# Interface substitutions in a nanobody against an ATP synthase delta/epsilon subunit

The nanobody covers a mixed hydrophobic and charged surface formed by strands and the C-terminal helices of its target, the ATP synthase F1 complex delta/epsilon subunit N-terminal domain-containing protein of Candidatus Midichloriaceae. All structures and binding outcomes here are computational predictions, not measurements.

Target sequence: MNKKKISLKIITPEGIVNDTQEFKISLHAELGDFELLPDHENYISLLKEGVVSIYKNGSFIPYFIISKSFLRFDNSLNACEIVSDYAIDILEVEKLENDHINEIISNSQYEDEKSFYKFISQYLLQ

Starting nanobody: QVQLVESGGGLVQVGGSLRLSCVVSGSVDKIRPMGWYRQAPGKRREMVADIARHGYTDYAGSVKGRFTISRDNAKKTSYLQMNNVKPEDTGVYYCRLIYADGYWGQGTQVTVSS

Here is the predicted structure of the unmutated complex.
């Protein structure tokens, strides 16, 4: 069975932090949650700070945490680009300790960085 | 006190398969990421595979496509399915519960023979 995939790039000021092929992507946009599938129409969206999930083995699983960001989907390429100031994959998120997160929040001069790490702290409590 | 106990190691022929298990016992406050590491003779301990609490996985390049990490959260168990093993897979395999300094098992020997 040939299944189409979406190119998923997540881009930060440090560069491309993700460049993978995914069957479906679940996202949290300002207007609500939505899914990207192959051959989705061209689309531009503002994403909330939150979890990017990918479809694996019959269900969506958490994949990255991103800050407030910009998404562009290009139908002709089946390509999704997310441009985010902060992004961390879920395995690295789950390895973070509360003391380290609190240190980052305490030392940061940037409200969006503080918000991002506060979201991570809440995610880890679940 | 938390303990990790690996099992399933042993002798396996090149191209063969072996399944390692790791059971976490004791009191842990929540489901945490787990991993498998290995140490070959004369080498440093290296990551083989990690798995997030909800199933996202990462693999060392040398085992990707051949090994599969999985977990059963109800049984507090992680599994490493080793397929198409190669001589360079020989070593002591350690289970890890990942947080802060982490907890390690005592290790289980895997020896790949031709």
């Amino acid at each position: 069975m040939n299944k189409k995939k979406i190119s998923l790039k997540i881009i930060t000021p440090e560069g491309i932090v993700n460049d993978t092929q995914e069957f479906k992507i679940s996202l949290h946009a300002e207007l609500g949650d939505f899914e990207l599938l192959p051959d989705h129409e061209n689309y531009i969206s503002l994403l909330k700070e939150g979890v990017v999930s990918i479809y694996k083995n019959g269900s969506f699983i958490p994949y990255f945490i991103i800050s407030k960001s910009f998404l562009r989907f290009d139908n002709s390429l089946n390509a999704c680009e997310i441009v985010s100031d902060y992004a961390i994959d879920i395995l690295e998120v789950e390895k973070l300790e509360n003391d380290h997160i609190n240190e980052i929040i305490s030392n940061s001069q940037y409200e969006d960085e503080k918000s991002f790490y506060k979201f991570i702290s809440q995610y880890l409590l679940q | 006190q938390v303990q990790l106990v690996e099992s399933g190691g042993g002798l396996v022929q090149v191209g063969g398969s072996l399944r390692l298990s790791c059971v976490v016992s004791g009191s842990v406050d929540k489901i945490r990421p787990m991993g498998w590491y290995r140490q070959a003779p004369g080498k440093r301990r290296e990551m083989v595979a990690d798995i997030a609490r909800h199933g996202y996985t990462d693999y060392a390049g040398s085992v990707k496509g051949r090994f599969t990490i999985s977990r059963d959260n109800a049984k507090k168990t992680s599994y490493l399915q080793m397929n198409n093993v190669k001589p360079e897979d020989t070593g002591v395999y350690y289970c890890r519960l990942i947080y802060a300094d982490g907890y390690w098992g005592q290790g289980t020997q895997v020896t790949v023979s031709s």

Numbering runs sequentially along each chain and follows no antibody scheme. Initially, the binder's CDR2 loop lies over target Pro62, Tyr63, Ile90 and Leu91, while all three CDRs contribute contacts along target Glu94 to Glu97. Each design is compared with the template, the best sequence up to that point. Substitutions are always in the binder.

## 1. Isoleucine 51 to aspartate

Ile51 in CDR2 only grazes target Leu91. Changing it to aspartate is predicted to disfavor complex formation, and the starting sequence remains the template. The variant has no reliably modelled binding position. This side chain usually faces the nanobody core, where a charge could unsettle the loop.

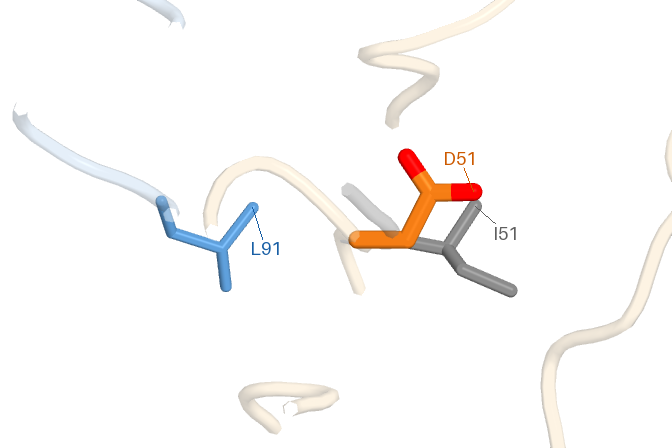
Isoleucine 51 to aspartate, overlaid on the template's pose near target Leu91, with the old side chain gray, the new one orange and target residues blue. Here and below, any dashes link polar atoms that lie close in one sampled model; only those that persist from model to model count as bonds in the text.

## 2. Alanine 52 to isoleucine

Ala52 in CDR2 rests against target Leu91. As a variant of the template, the isoleucine design is a weaker predicted binder and is dropped. Its placement on the target is uncertain. Although isoleucine suits a leucine partner chemically, there may be too little room for a branched side chain.

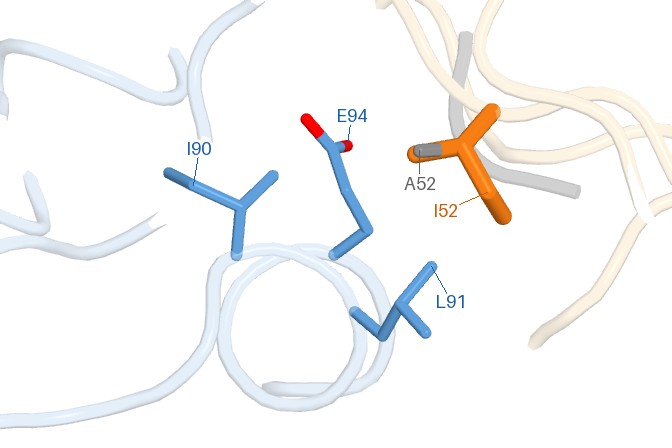
Alanine 52 to isoleucine, with target Ile90, Leu91 and Glu94.

## 3. Aspartate 50 to tryptophan

Asp50 in CDR2 touches target Leu91 and forms a salt bridge with target Lys95. Per the model, tryptophan here probably lowers affinity, so it is not kept. No dependable complex emerges. The substitution removes the lysine's charge partner and adds a bulky ring, and either could be responsible.

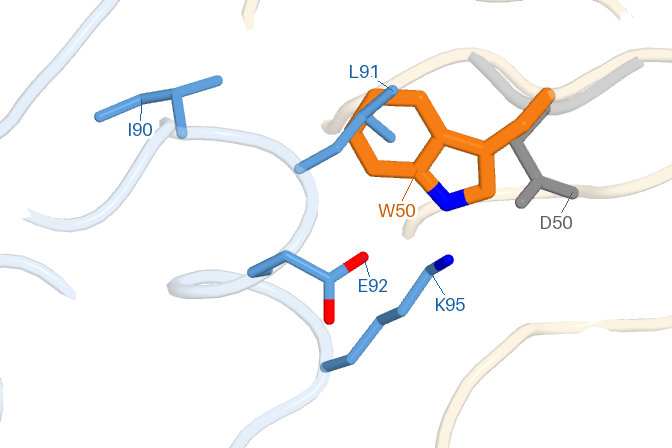
Aspartate 50 to tryptophan, overlaid on the template's pose, with target Ile90, Leu91, Glu92 and Lys95.

## 4. Tyrosine 56 to glycine

Tyr56 in CDR2 lies across target Tyr63, Ile90 and Leu91. Glycine yields a binder expected to grip the target less firmly than the template, which stands. The variant's docking is unresolved. Removing the side chain presumably uncovers this hydrophobic patch and may also make the loop more flexible.

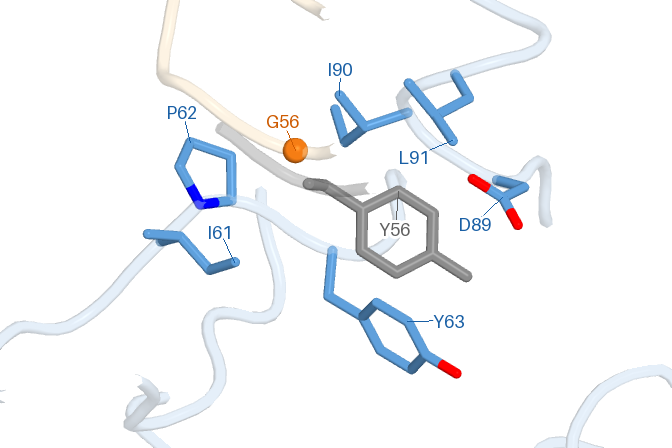
Tyrosine 56 to glycine, with target residues including Tyr63, Ile90 and Leu91.

## 5. Proline 33 to arginine

Pro33 in CDR1 sits against target Glu94. Compared with the template, arginine produces looser predicted binding and is discarded. The model cannot place this variant with confidence. A positive charge near glutamate looks attractive, but the compact proline may matter more for its close fit and its restraint of the backbone.

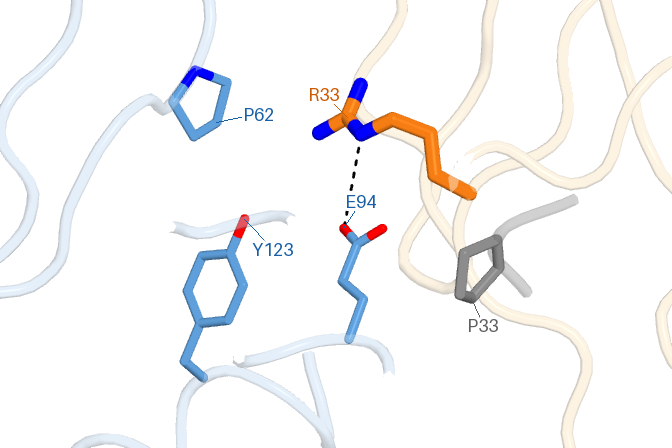
Proline 33 to arginine, with target Pro62, Glu94 and Tyr123.

## 6. Arginine 53 to glutamine

Arg53 in CDR2 engages target Glu94 through packing, a salt bridge and a main-chain hydrogen bond, and also bonds to the backbone of target Tyr123 and Gln126. Per the model, glutamine probably impairs recognition, leaving the template unchanged. No trustworthy arrangement is found. Glutamine is smaller and uncharged, and this design cannot tell which difference matters.

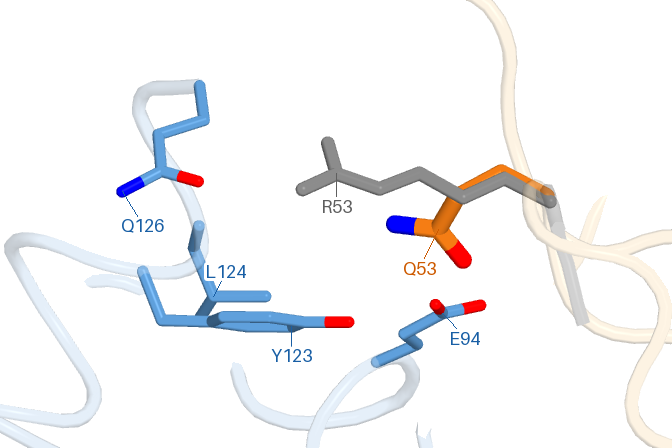
Arginine 53 to glutamine, overlaid on the template's pose, with target Glu94, Tyr123, Leu124 and Gln126.

## 7. Isoleucine 51 to valine

Ile51 has only its marginal contact with target Leu91. Valine is predicted to favor complex formation, and this design becomes the template.

Val51 is equally peripheral, and the contact changes occur in CDR1. Binder Lys30 shifts its hydrogen bond from the backbone of target Leu124 to that of Leu125, while binder Arg32 gains packing against target Glu94 and a bond to the target Leu96 backbone. A smaller, still hydrophobic residue may let the loops settle differently, but the local contacts do not explain the gain.

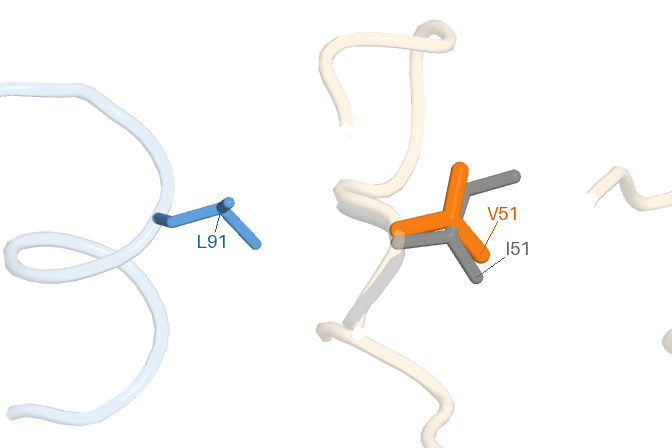
Isoleucine 51 to valine, with target Leu91.

## 8. Lysine 30 to arginine and histidine 54 to leucine

Lys30 in CDR1 hydrogen-bonds to the backbone of target Leu125 and Gln126, and His54 in CDR2 contacts target Pro62. As a variant of the template, the arginine and leucine design is a far stronger predicted binder. Both substitutions are carried forward.

Arg30 bonds to the backbone of target Glu94 and Leu96 and leans on target Leu124, while Leu54 retains the proline contact. Binder Arg32 trades its earlier contacts for a salt bridge with target Glu97, and binder Ala100 gains a main-chain bond to that glutamate. Arginine can donate to several carbonyls, and leucine suits a nonpolar proline ring, so either substitution could contribute.

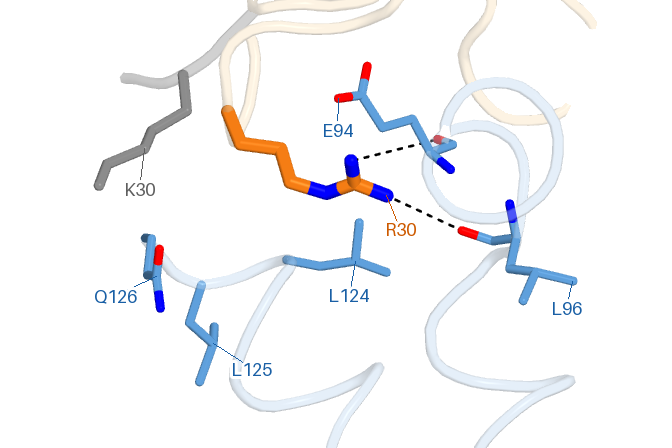
Lysine 30 to arginine, with target Glu94, Leu96, Leu124, Leu125 and Gln126.

## 9. Tyrosine 56 to phenylalanine and alanine 100 to threonine

Tyr56 now covers target Ile61, Tyr63, Ile90 and Leu91, and Ala100 in CDR3 bonds through its backbone to target Glu97. Per the model, phenylalanine and threonine together probably lower affinity sharply, and neither is kept.

Phe56 loses target Ile90 but reaches target Ile54. Thr100 preserves the backbone bond and adds packing and another hydrogen bond to target Glu97. These contacts do not account for the decline, which cannot be assigned to either substitution.

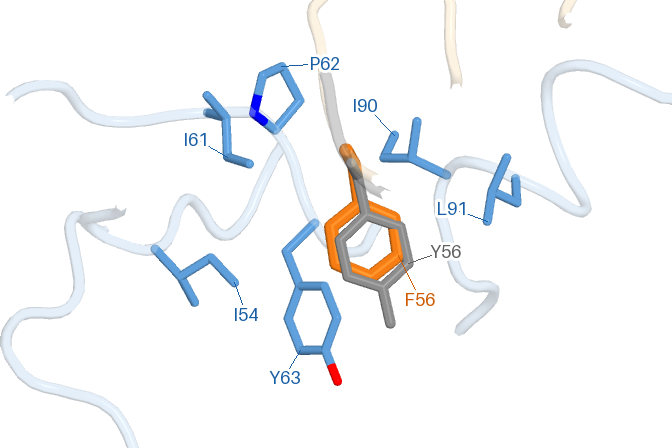
Tyrosine 56 to phenylalanine, with target residues including Ile54, Ile61, Tyr63, Ile90 and Leu91.

## 10. Arginine 53 to tyrosine and leucine 54 to valine

In this template, Arg53 retains only its main-chain bond to target Glu94, and Leu54 meets target Pro62. Tyrosine and valine yield a binder expected to grip much less firmly than the template, so the pair is rejected. Its binding geometry is uncertain. Valine may fall short of the proline, or the tyrosine ring may fit poorly in this setting.

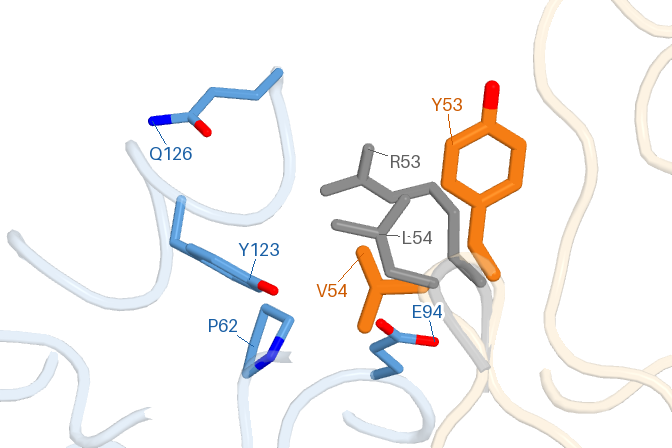
Arginine 53 to tyrosine and leucine 54 to valine, overlaid on the template's pose, with target Pro62, Glu94, Tyr123 and Gln126.

## 11. Leucine 54 to phenylalanine and glycine 55 to aspartate

Leu54 contacts target Pro62, and its neighbor Gly55 brushes target Ile61. Compared with the template, phenylalanine and aspartate produce much looser predicted binding and are set aside. The complex is not modelled reliably. The larger ring could crowd the proline, or aspartate could strain the CDR2 turn while bringing charge to a nonpolar surface.

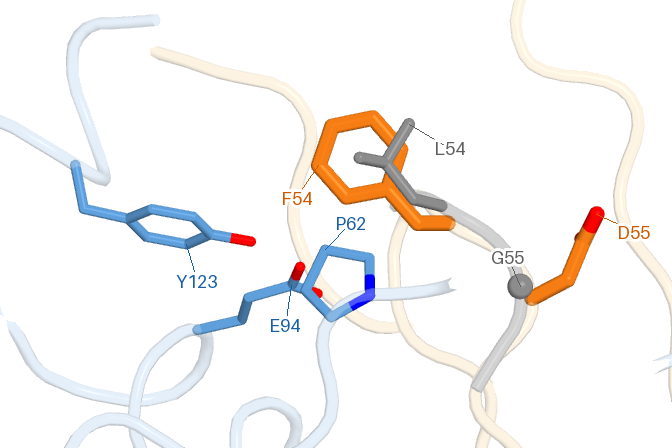
Leucine 54 to phenylalanine and glycine 55 to aspartate, with target Pro62, Glu94 and Tyr123.

## 12. Arginine 30 to lysine and tyrosine 56 to arginine

Arg30 bonds to the backbone of target Glu94 and Leu96 and touches target Leu124, while Tyr56 spans target Ile61, Tyr63, Ile90 and Leu91. Per the model, lysine and arginine together probably leave recognition about the same, and the template is retained.

Lys30 keeps both bonds but lies against target Glu97 instead of Leu124. Arg56 keeps target Tyr63 and Leu91, gives up both isoleucines and forms a salt bridge with target Asp89. The substitutions may each be neutral or may offset one another.

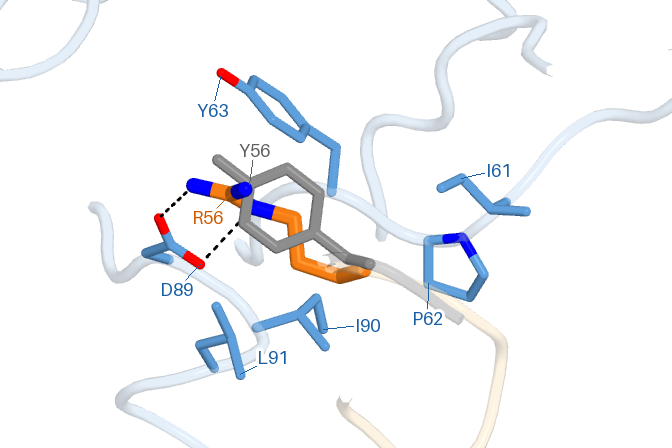
Tyrosine 56 to arginine, with target residues including Tyr63, Asp89 and Leu91.

## 13. Arginine 30 to leucine

Arg30 links the backbone of target Glu94 and Leu96 with target Leu124. Leucine is predicted to strongly disfavor complex formation and is not adopted. The variant lacks a well-defined binding position. Unlike lysine or arginine, a leucine side chain cannot donate hydrogen bonds, which probably leaves those target carbonyls without a partner.

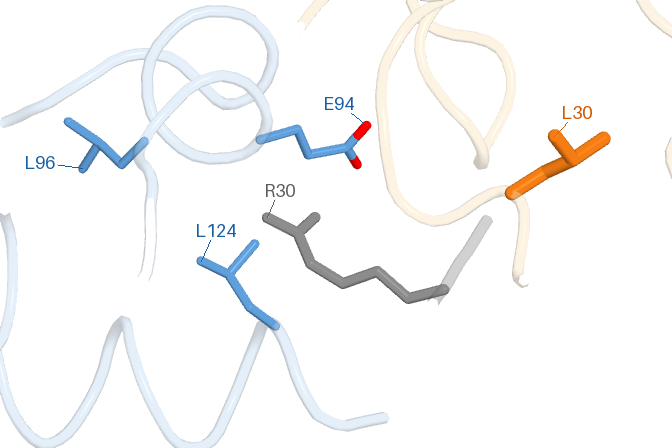
Arginine 30 to leucine, overlaid on the template's pose, with target Glu94, Leu96 and Leu124.

## 14. Alanine 52 to serine

Ala52 presents its methyl group to target Leu91. As a variant of the template, the serine design is a weaker predicted binder, so alanine stays. Ser52 still contacts the leucine but gains no hydrogen bond to the target. Burying a hydroxyl against a nonpolar side chain plausibly carries a cost.

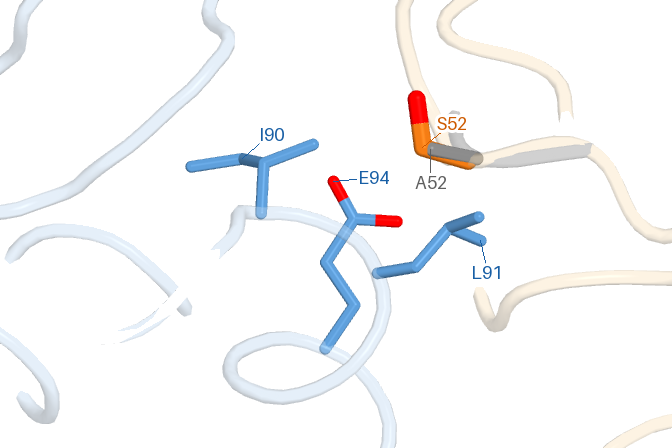
Alanine 52 to serine, with target Ile90, Leu91 and Glu94.

## 15. Alanine 52 to leucine

Ala52 again starts in contact with target Leu91. Per the model, leucine probably lowers affinity greatly, and the template is unchanged. No credible docking results. Together with isoleucine and serine, this suggests a site that needs a side chain both small and nonpolar.

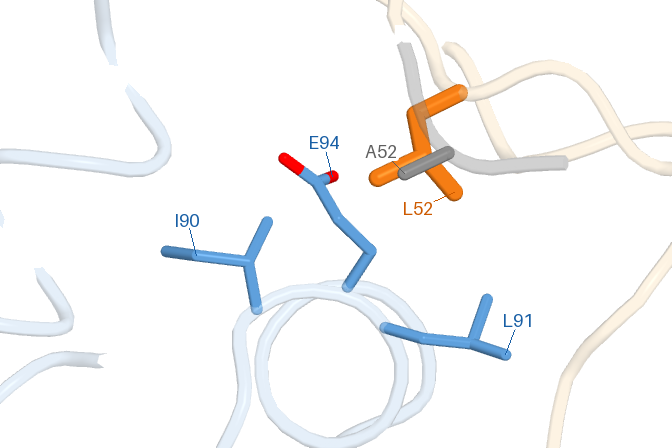
Alanine 52 to leucine, with target Ile90, Leu91 and Glu94.

## 16. Tyrosine 56 to arginine

Tyr56 covers target Ile61, Tyr63, Ile90 and Leu91. Arginine alone yields a binder expected to grip more firmly than the template, which it replaces.

Arg56 lies along target Tyr63 and Leu91 and pairs with target Asp89, while binder Asp50 loses its contact with target Leu91. Arginine's long stem apparently preserves enough packing while its tip reaches a negative charge. Comparison with design 12 suggests that lysine at binder position 30 cancelled this benefit.

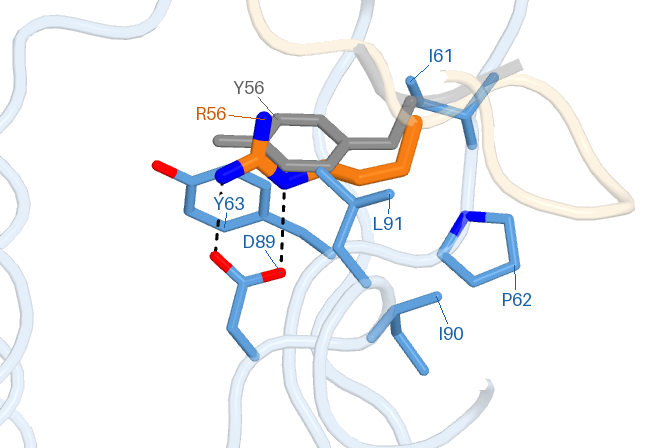
Tyrosine 56 to arginine, with target Ile61, Pro62, Tyr63, Asp89, Ile90 and Leu91.

## 17. Arginine 53 to tyrosine

Arg53 contributes a main-chain hydrogen bond to target Glu94. Compared with the template, tyrosine produces tighter predicted binding and is carried forward.

Tyr53 keeps that bond. Binder Arg30 gains a hydrogen bond to target Asn98, and binder Ile31 gains packing against target Glu94 and Tyr123, although binder Arg32 loses its salt bridge with target Glu97. The benefit may be indirect, through the seating of CDR1. Positive charge thus seems dispensable here, and glutamine may have lacked bulk. Valine becomes the likelier liability in design 10, though that design also lacked Arg56.

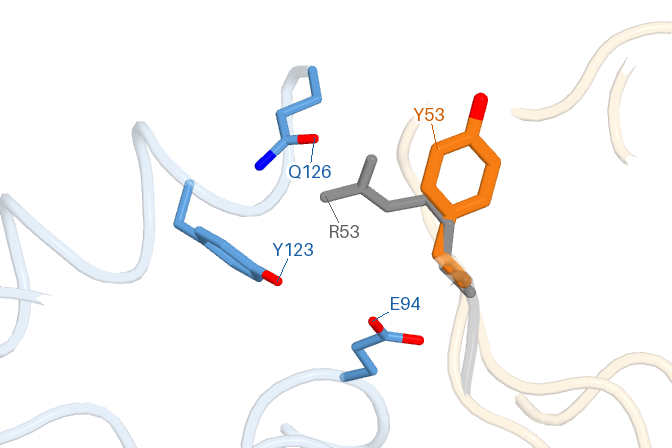
Arginine 53 to tyrosine, with target Glu94, Tyr123 and Gln126.

## 18. Aspartate 58 to glycine

Asp58 in CDR2 makes only glancing contact with target Leu91. Per the model, glycine probably impairs recognition severely and is not retained. The variant's orientation on the target is uncertain. So slight a contact does not explain the loss, although glycine may loosen the strand supporting the loop.

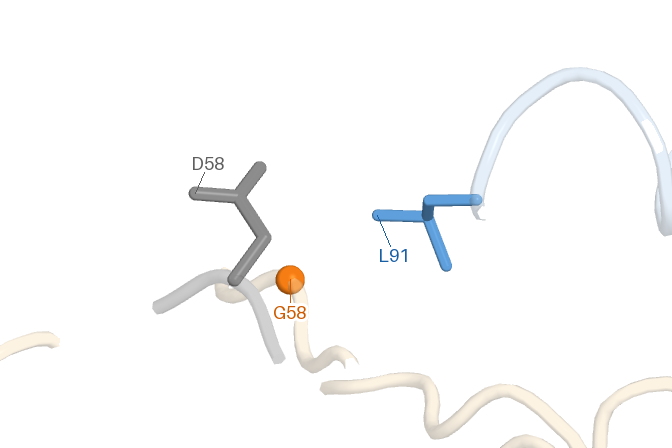
Aspartate 58 to glycine, with target Leu91.

## 19. Glycine 55 to leucine

Gly55 lies at the edge of the interface, just reaching target Ile61. Leucine is predicted to strongly disfavor complex formation, so the template stands. The model finds no convincing complex. Both designs that replace this glycine fare poorly, consistent with a turn that needs its backbone freedom or has no room for a side chain.

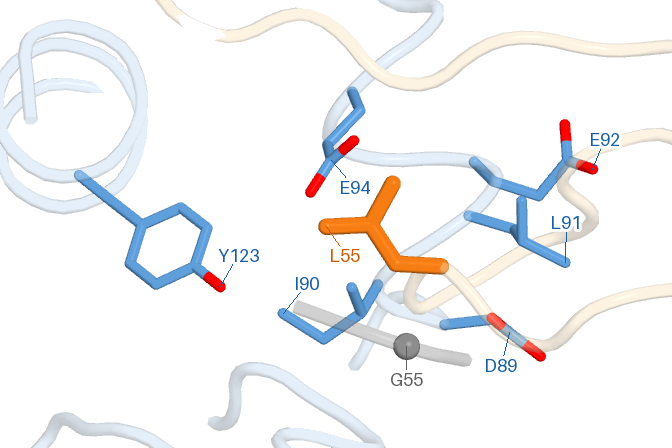
Glycine 55 to leucine, overlaid on the template's pose, with target residues including Asp89, Ile90, Leu91 and Glu94.

## The resulting nanobody

Design 17 is the best overall, with a confidently modelled interface and far stronger predicted binding than the starting nanobody. It carries Arg30, Val51, Tyr53, Leu54 and Arg56.

Final sequence: QVQLVESGGGLVQVGGSLRLSCVVSGSVDRIRPMGWYRQAPGKRREMVADVAYLGRTDYAGSVKGRFTISRDNAKKTSYLQMNNVKPEDTGVYYCRLIYADGYWGQGTQVTVSS

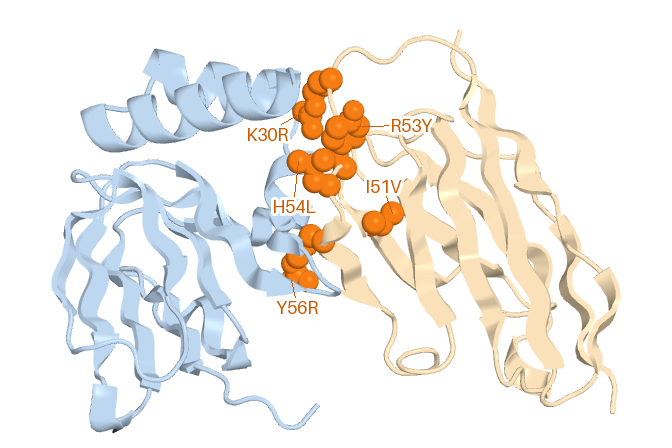
The final complex, with the target pale blue, the binder pale orange and side chains that differ from the start as orange spheres.

## What the predictions favor

The predictions favor close nonpolar packing around target Leu91, flanked by complementary charges. Binder Ala52 and Pro33 supply compact contacts with that leucine. Binder Arg56 covers target Tyr63 and Leu91 while pairing with target Asp89, and binder Asp50 pairs with target Lys95, which binder Ile98 also touches.

In CDR1, position 30 favors a long hydrogen-bond donor, preferably arginine, directed at the backbone of target Glu94 and Leu96. Binder Ile31 adds packing against target Tyr123 and Leu124. In CDR2, the preferred residues are valine at 51, tyrosine at 53 in the final background, and leucine at 54 against target Pro62, although that leucine's benefit is never isolated.

The binder changes to avoid are added bulk or polarity at 52, negative charge at 51, arginine at 33, tryptophan at 50, leucine at 30, glutamine at 53, glycine at 56 or 58, and replacement of Gly55. Even positions with little target contact can matter, probably because they shape the loops that carry the interface.